Scientist: The target is a hemerythrin domain-containing protein from an unclassified Sphingomonas: MSHHSLERLIGDHRRIVALATALADAAVDPHQRPHQLRDAVDGLLEAVIPHLANGDRDIYPRLLACNDDPDARAAHDAIRRFEGAAVDWLGYGAHWHEEAIMRDRAGFAEATAQLIDQLHARMRSENELLYPLALQASAIRLRA

The starting nanobody, numbered sequentially like the target, is: EVQLVESGGGLVQAGGSLRLSCVASGIISSSGQMAWYRQPPGNERDWVATIARSITAYADSVKGRFTVSRDNAKNTLYLQMNSLEPEDTATYYCWDSARNIWGQGTLVTVSS

Computed backbone of the complex, before any changes:
């Protein structure tokens, strides 16, 4: 049984959206110093990495085992698209150390926007498809 | 002031193995990101591997051959390097994200 509840997972999404929005805005602001941008990256990583890893470990395997549900194909396709996201965020965090940001602000902003777009797509799919299926499959609870 | 000190480098024949250590002189966050980089002679510093908590990521060139791990009780980051190739010859650096500090490096030379 997963230790996760829908209430907490949606709360995580709200926190992640706030951090991601702040980073996206900062990444295109020329007045932000590289050290400030790196701090924002670290803050987002602390929220995103555990959230993605928890889903990949505790929720998605249960959904992949549910082959009888009418939405199973859509769920499997979505999960397949999200494969490796936590690792991608780790690589992004290692690549964009403070000196790298200083050397290539435009590349940093582009990479940041692309990963945040992918993150939003995953969270939307979770809110609209994957978490409802997880409730139906008793892979998560409604309330903590 | 926290410092990172790498060790374990040396000369090794192709196909061999080495284990690098990076010891921190002070307490490093167990949840923070740490990484290994390498700088081949005459080239820029390249990312090798990173770890945050228990999650790891690797450059394509080292996947399956290198393993990063950490021992929080010893404030130590490790890089196990197997099936070494001459292209792995470089000075290897440890990095701590939270403090943005780098070690001084340890030289690995892989002979053919």
């Amino acid at each position: 049984m997963s230790h996760h509840s829908l209430e907490r997972l949606i709360g995580d999404h709200r926190r992640i959206v706030a951090l991601a929005t702040a980073l996206a805005d900062a990444a295109v602001d020329p007045h932000q110093r590289p050290h400030q941008l790196r701090d924002a990256v670290d803050g987002l990583l602390e929220a995103v990495i555990p959230h993605l890893a928890n889903g990949d470990r505790d929720i998605y395997p249960r959904l992949l085992a549910c082959n009888d549900d009418p939405d199973a194909r859509a769920a499997h396709d979505a999960i397949r698209r999200f494969e490796g996201a936590a690792v991608d965020w780790l690589g992004y965090g290692a690549h964009w150390h403070e000196e790298a940001i200083m050397r290539d602000r435009a590349g940093f902003a582009e990479a940041t926007a692309q990963l945040i777009d992918q993150l939003h797509a995953r969270m939307r799919s979770e809110n609209e498809l994957l978490y409802p299926l997880a409730l139906q499959a008793s892979a998560i609870r409604l309330r903590a | 002031e926290v410092q990172l000190v790498e060790s374990g480098g040396g000369l090794v024949q192709a196909g061999g193995s080495l284990r690098l250590s990076c010891v921190a002189s002070g307490i490093i966050s167990s949840s923070g990101q740490m990484a290994w980089y390498r700088q081949p002679p005459g080239n820029e510093r390249d990312w090798v591997a990173t770890i945050a908590r228990s999650i790891t990521a690797y450059a394509d060139s080292v996947k399956g051959r290198f393993t990063v791990s950490r021992d929080n009780a010893k404030n130590t980051l490790y890089l196990q390097m197997n099936s070494l190739e001459p292209e792995d010859t470089a000075t290897y650096y440890c990095w701590d994200s939270a403090r943005n500090i780098w070690g001084q490096g340890t030289l690995v030379t892989v002979s053919s």

Colleague: All structures and outcomes here are computed predictions, untested by experiment.

Scientist: With S31A, I55T and T56V in the binder, is binding tightened or loosened?

Colleague: Much loosened, by the prediction. Binder residues Ser31 and Thr56 only graze the target, but Ile55 in CDR2 rests against its Ile49, Ala53 and Leu90. A polar threonine may suit that hydrophobic patch poorly, though the variant has no reliable pose to check.

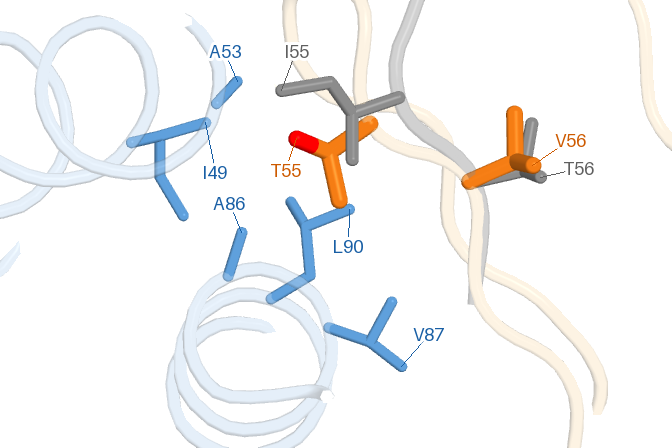
I55T and T56V overlaid on the earlier pose near target Ile49 and Leu90, with old side chains gray, new ones orange and target residues blue. Dashes in these pictures mark polar contacts in a single prediction; some don't hold up in repeat predictions, and the text doesn't count them.

Scientist: How would Q33L, S97R and N100S change the interaction?

Colleague: They would weaken it greatly, with no dependable pose predicted. All three replace hydrogen-bonding residues: Gln33 in CDR1 bonds to target Arg38 and the Leu90 backbone, while Ser97 and Asn100 in CDR3 bond to target Asp42 and Glu98. Disturbing all these together may be too costly.

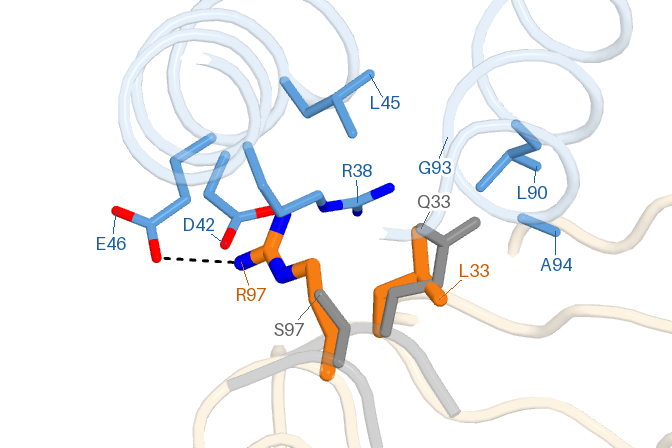
Q33L and S97R beside target Arg38, Asp42 and Leu90.

Scientist: Do A52D, A57Q and S97N weaken or strengthen the grip?

Colleague: They weaken it sharply in the model, leaving the binder's placement uncertain. Its Ala52 brushes target Leu90 and its Ala57 sits against it, so aspartate and glutamine may bring unwelcome polarity to that leucine. Ser97's bond to target Asp42 is also at risk.

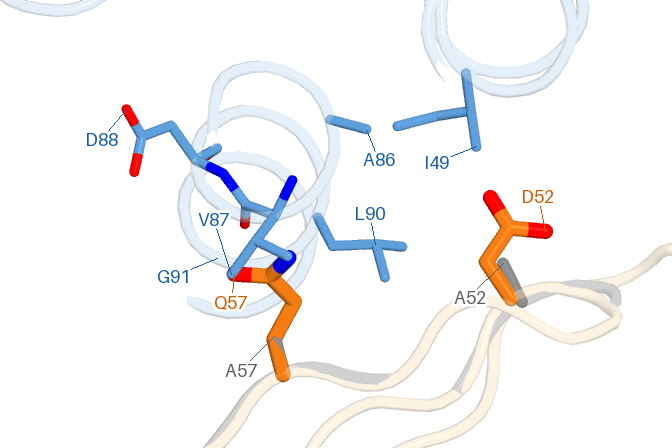
A57Q and A52D overlaid on the earlier pose near target Val87 and Leu90.

Scientist: How does the variant with G32Y, Q33L and A57S stack up against the starting design?

Colleague: Far behind on predicted binding, with no convincing pose. Binder Gly32 has no consistent contact, but tyrosine could restrict CDR1. Leucine cannot make Gln33's hydrogen bonds, and Ser57 adds a hydroxyl by target Leu90. Their effects cannot be separated.

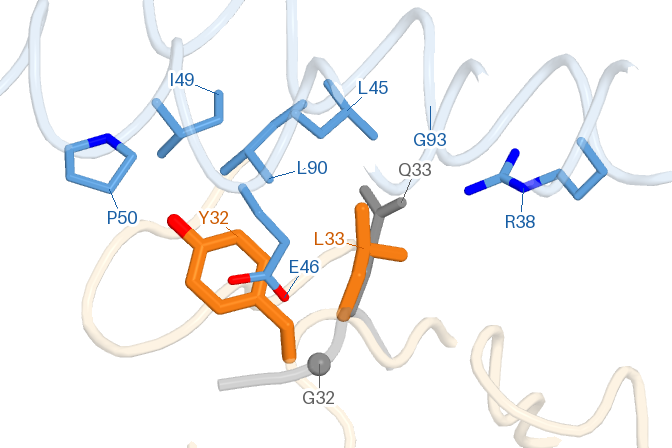
Q33L and G32Y overlaid on the earlier pose near target Arg38, Glu46 and Leu90.

Scientist: Do S31T, Q33M and A52M tighten or loosen binding?

Colleague: They are predicted to tighten it greatly, and this becomes the working design. Where alanine only brushed target Leu90, binder Met52 lies against Leu45, Glu46, Ile49 and Leu90. Met33 gives up glutamine's hydrogen bonds but keeps target Leu90 and Gly93 and adds Leu45. Thr31, like serine, skims target Glu46. Flexible, nonpolar side chains plausibly cover this helical surface better, though no substitution is isolated.

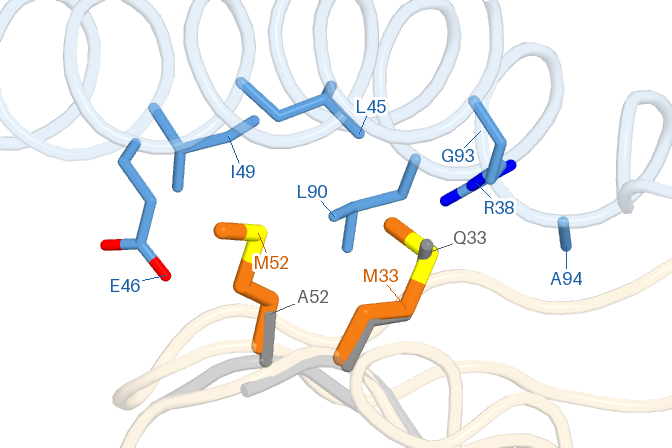
Q33M and A52M among target Leu45, Glu46, Ile49 and Leu90.

Scientist: What would T50N, T56D and A57K do to the interaction?

Colleague: Weaken it severely, according to the prediction, which finds no trustworthy pose. In CDR2, Thr50 contacts target Leu90 and Ala94, Ala57 contacts Val87 and Leu90, and Thr56 grazes that same pair. An amide and two charges seem ill suited to such nonpolar neighbors.

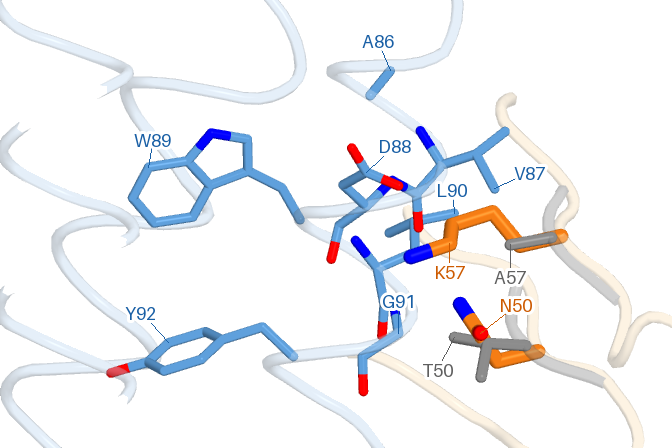
A57K and T50N overlaid on the earlier pose near target Val87 and Leu90.

Scientist: Is the grip weaker or stronger with T56I, A57P and S97I?

Colleague: Much weaker in the model, and the binder shifts. Its Ile97 only grazes the target, where serine now hydrogen-bonds to both Arg38 and Asp42. Pro57 keeps target Leu90 but loses Val87, and Ile56 makes no lasting contact. Binder Trp47 and Arg53 gain contacts, but Met33 leaves target Leu90 and Gly93, and framework Tyr37 loses its bond to the target's Ala94 backbone.

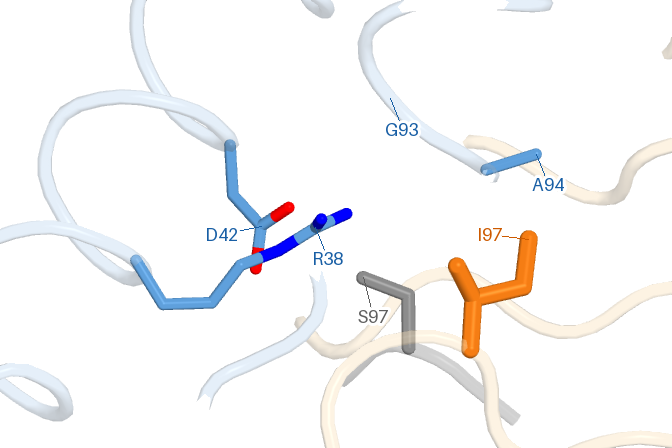
S97I beside target Arg38, Asp42 and Ala94.

Scientist: How does the variant with M33Q, R53M and A57E compare with the working design?

Colleague: It falls far behind in predicted binding, without a reliable pose. Methionine cannot keep binder Arg53's salt bridge to target Glu46, and Glu57 brings charge toward target Val87 and Leu90. Gln33 is already accommodated in the starting design, so I suspect the other two more.

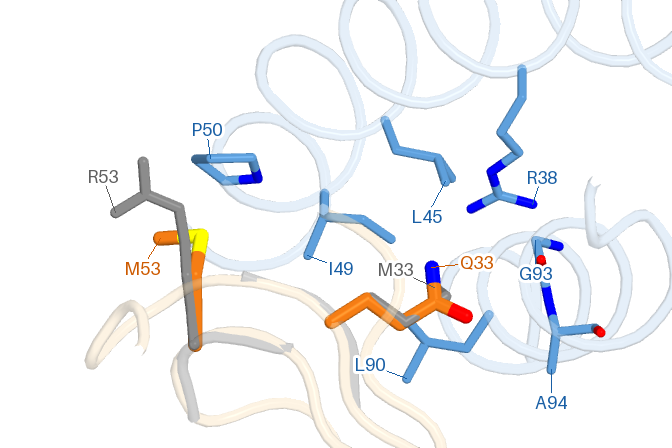
M33Q and R53M overlaid on the earlier pose near target Arg38, Pro50 and Leu90.

Scientist: With I55K, T56S and S97R, is binding tighter or looser?

Colleague: Far looser, as computed, and the pose is unresolved. Lysine puts a charge where binder Ile55 meets target Ile49, Ala53 and Leu90. Arg97 might pair with target Asp42, but could also repel target Arg38. Ser56 alters only a marginal contact.

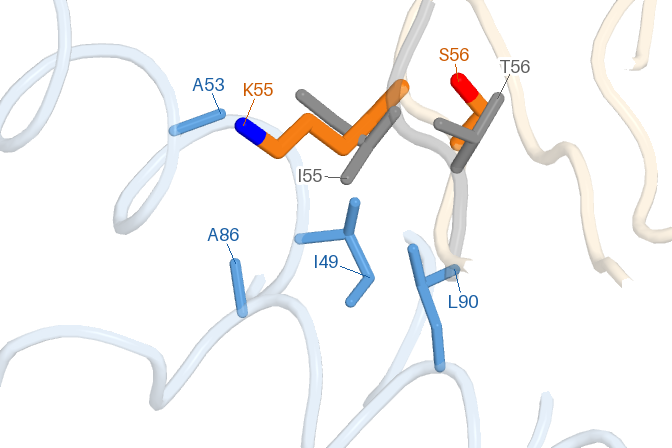
I55K and T56S near target Ile49, Ala53 and Leu90.

Scientist: How would I55V alone affect the interaction?

Colleague: It would strengthen it, by the prediction, so Val55 joins the working design. It keeps target Ile49 and Leu90 and trades Ala53 for Ala86. One carbon smaller but still branched and hydrophobic, valine may settle more comfortably between those helical residues.

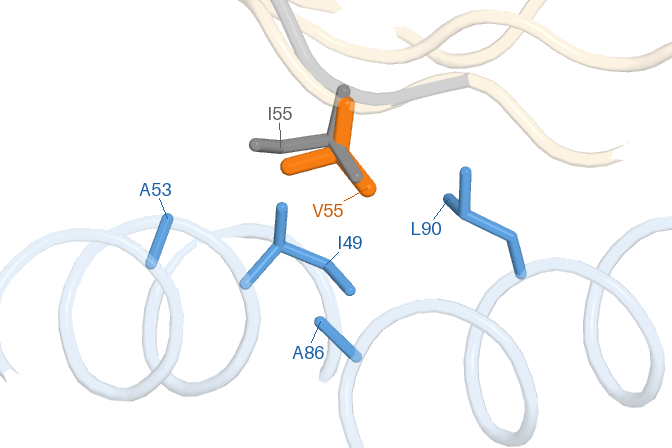
I55V among target Ile49, Ala53, Ala86 and Leu90.

Scientist: Do T31V, R53Q and S97K weaken or strengthen the hold?

Colleague: The modelled hold is much weaker. Binder Thr31 has by now a hydrogen bond to target Glu46; that goes, as does Arg53's salt bridge, though Gln53 keeps target Pro50. Lys97 replaces serine's hydrogen bonds with a salt bridge to target Asp42, but binder Trp95 loses Arg38, Asn100 loses Glu98 and Met33 loses Leu90. The new charge pair apparently cannot compensate.

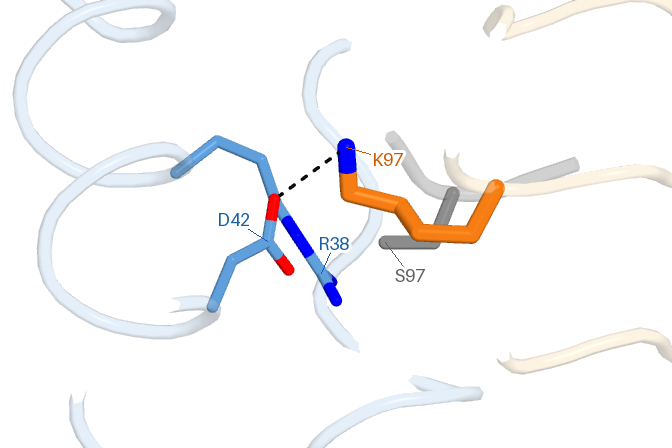
S97K beside target Arg38 and Asp42.

Scientist: Where does the variant with M33Q, T50I and A57Y stand?

Colleague: Far behind the working design in predicted binding, with no credible pose. Binder Met33, Thr50 and Ala57 all touch target Leu90. Isoleucine and especially tyrosine are bulkier than what they replace, so crowding is a possible cause.

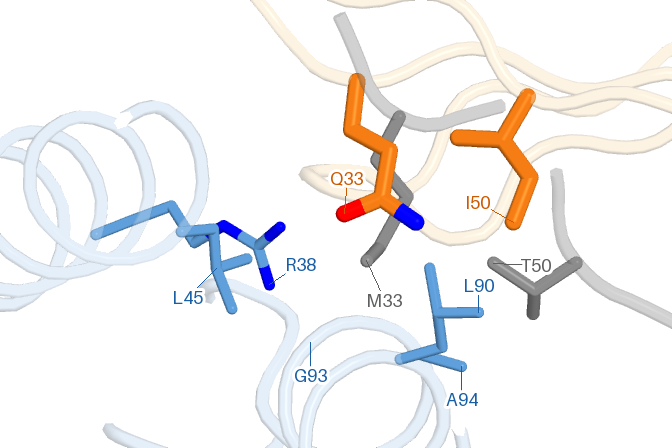
M33Q and T50I near target Arg38, Leu90 and Ala94.

Scientist: Is binding tightened or loosened by T31V, G32L and R53E?

Colleague: Loosened, in the prediction. Binder Val31 only skims target Glu46, without threonine's hydrogen bond, and Leu32 finds no regular partner. Glu53 touches target Ile49 and Pro50 but loses the salt bridge, and its negative charge may be unwelcome near Glu46.

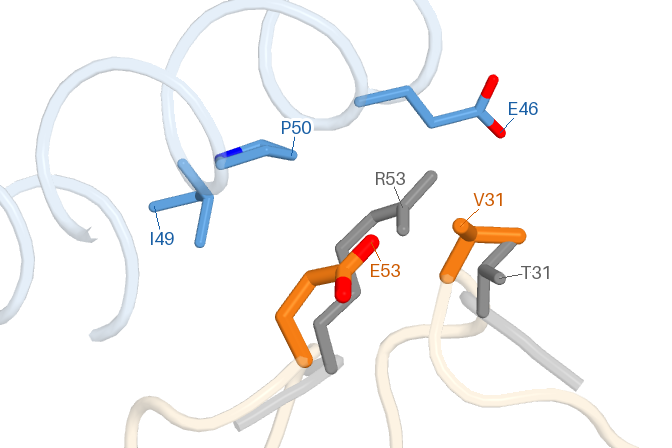
R53E and T31V near target Glu46, Ile49 and Pro50.

Scientist: How would S29Y, W95M and S97Q alter the interaction?

Colleague: They are expected to weaken it greatly, and no clear pose emerges. In CDR3, Trp95 lies against target Arg38 and His97, offering a broad aromatic face that methionine lacks. Glutamine may be too long to reproduce Ser97's hydrogen bonds. Binder Ser29 has only a glancing contact with target Glu46.

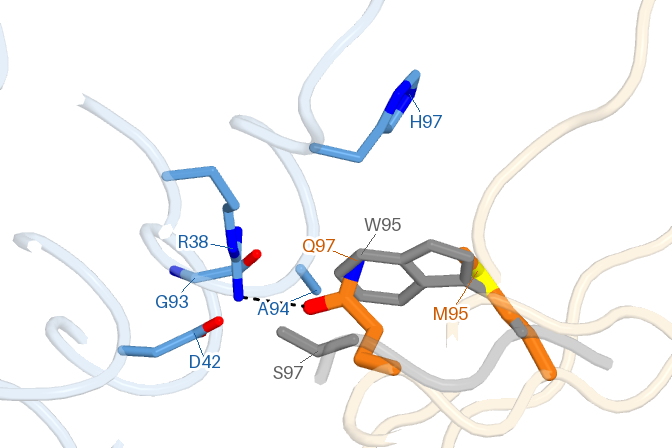
S97Q and W95M near target Arg38, Asp42 and His97.

Scientist: Do T31V, M33Q and R99N make the grip weaker or stronger?

Colleague: Stronger, as predicted, and all three enter the working design. Binder Gln33 regains its hydrogen bonds to target Arg38 and the Leu90 backbone while still touching Leu90 and Gly93. That may outweigh losing Thr31's bond to target Glu46 and Ala57's contact with Leu90. Neither arginine nor asparagine at binder position 99 steadily contacts the target, so contacts cannot explain its role. With methionine gone from position 33, Met52 looks the likelier source of the earlier gain.

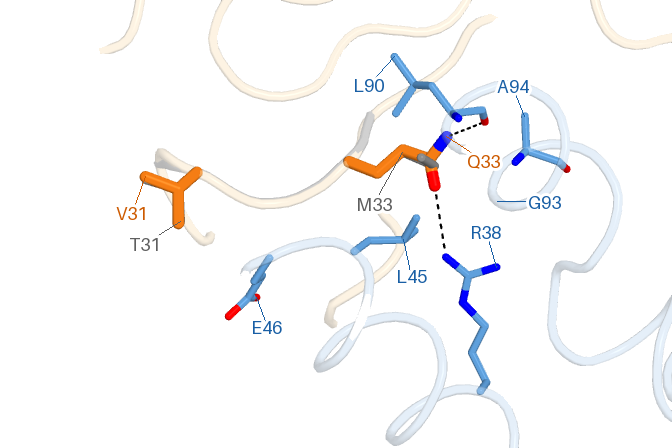
M33Q and T31V near target Arg38, Glu46 and Leu90.

Scientist: How does the V55E variant measure up to the working design?

Colleague: Behind it on predicted binding. Binder Glu55 forms a salt bridge with target Arg57 and touches Ile49 and Ala53, but gives up valine's contacts with Ala86, Val87 and Leu90. Binder Ala57 regains Leu90 while Gln33 stops resting against it. Hydrophobic packing seems worth more here than the charge pair.

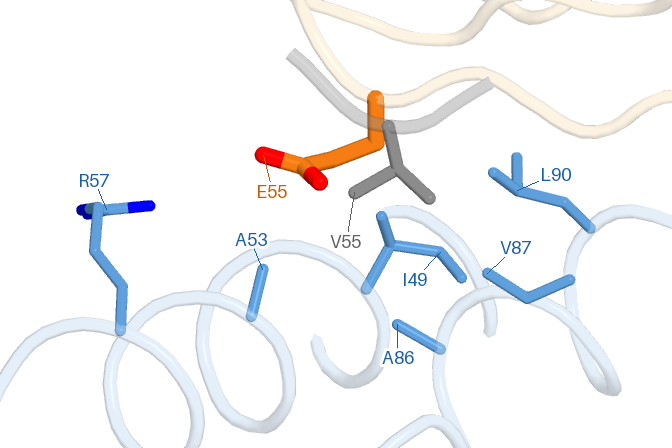
V55E among target Ile49, Arg57, Val87 and Leu90.

Scientist: With S97P, does binding tighten or loosen?

Colleague: It loosens greatly in the model. Binder Pro97 touches target Ala94 instead of hydrogen-bonding to Asp42. The pose shifts, pulling binder Met52 off Leu90 and Val55 off Val87. Proline cannot donate a hydrogen bond and constrains the backbone, and either could unsettle CDR3.

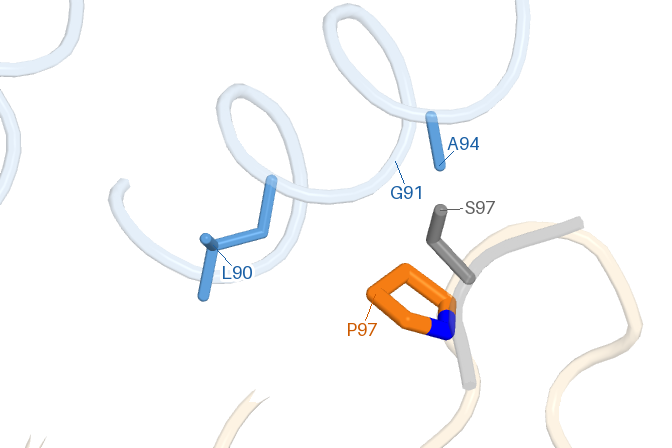
S97P near target Leu90, Gly91 and Ala94, with the old binder overlaid on the new pose.

Scientist: Which design comes out best overall?

Colleague: The one carrying S31V, A52M, I55V and R99N, with Gln33 restored. Its predicted binding is far better than the start's, and its interface is modelled with confidence: EVQLVESGGGLVQAGGSLRLSCVASGIISSVGQMAWYRQPPGNERDWVATIMRSVTAYADSVKGRFTVSRDNAKNTLYLQMNSLEPEDTATYYCWDSANNIWGQGTLVTVSS

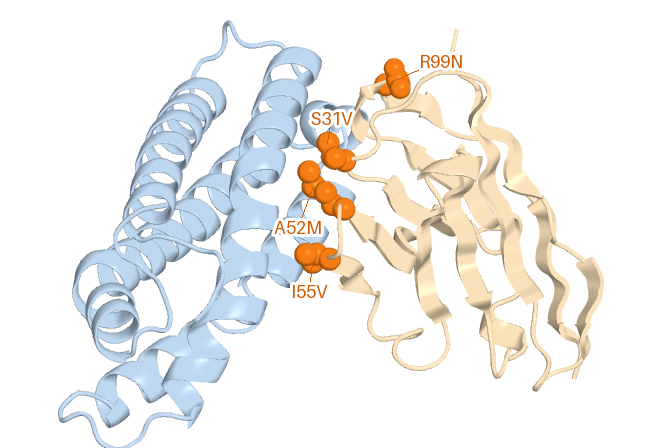
The final complex, with the target pale blue, the binder pale orange and side chains that differ from the start as orange spheres.

Scientist: What does this target want from a binder?

Colleague: The predictions favor nonpolar cover for the helical patch around target Leu90 and Ile49: a long, flexible methionine at binder position 52, a compact valine at 55, and small residues at 50 and 57.

Around that patch, they favor well-placed hydrogen bonds, from binder Gln33 to target Arg38 and the Leu90 backbone, Ser97 to Asp42, Asn100 to Glu98, and Tyr37 to the Ala94 backbone. The binder's aromatic Tyr37, Trp95 and Trp102 meet target His97, and its Trp47 meets Ala94. Binder Arg53 remains against target Pro50, though without its salt bridge.

They disfavor trading hydrophobic packing at binder position 55 for a salt bridge, and every variant replacing Ser97 or Ala57 fares much worse. Only V55E and S97P isolate a loss, however, so the other warnings rest on combined substitutions.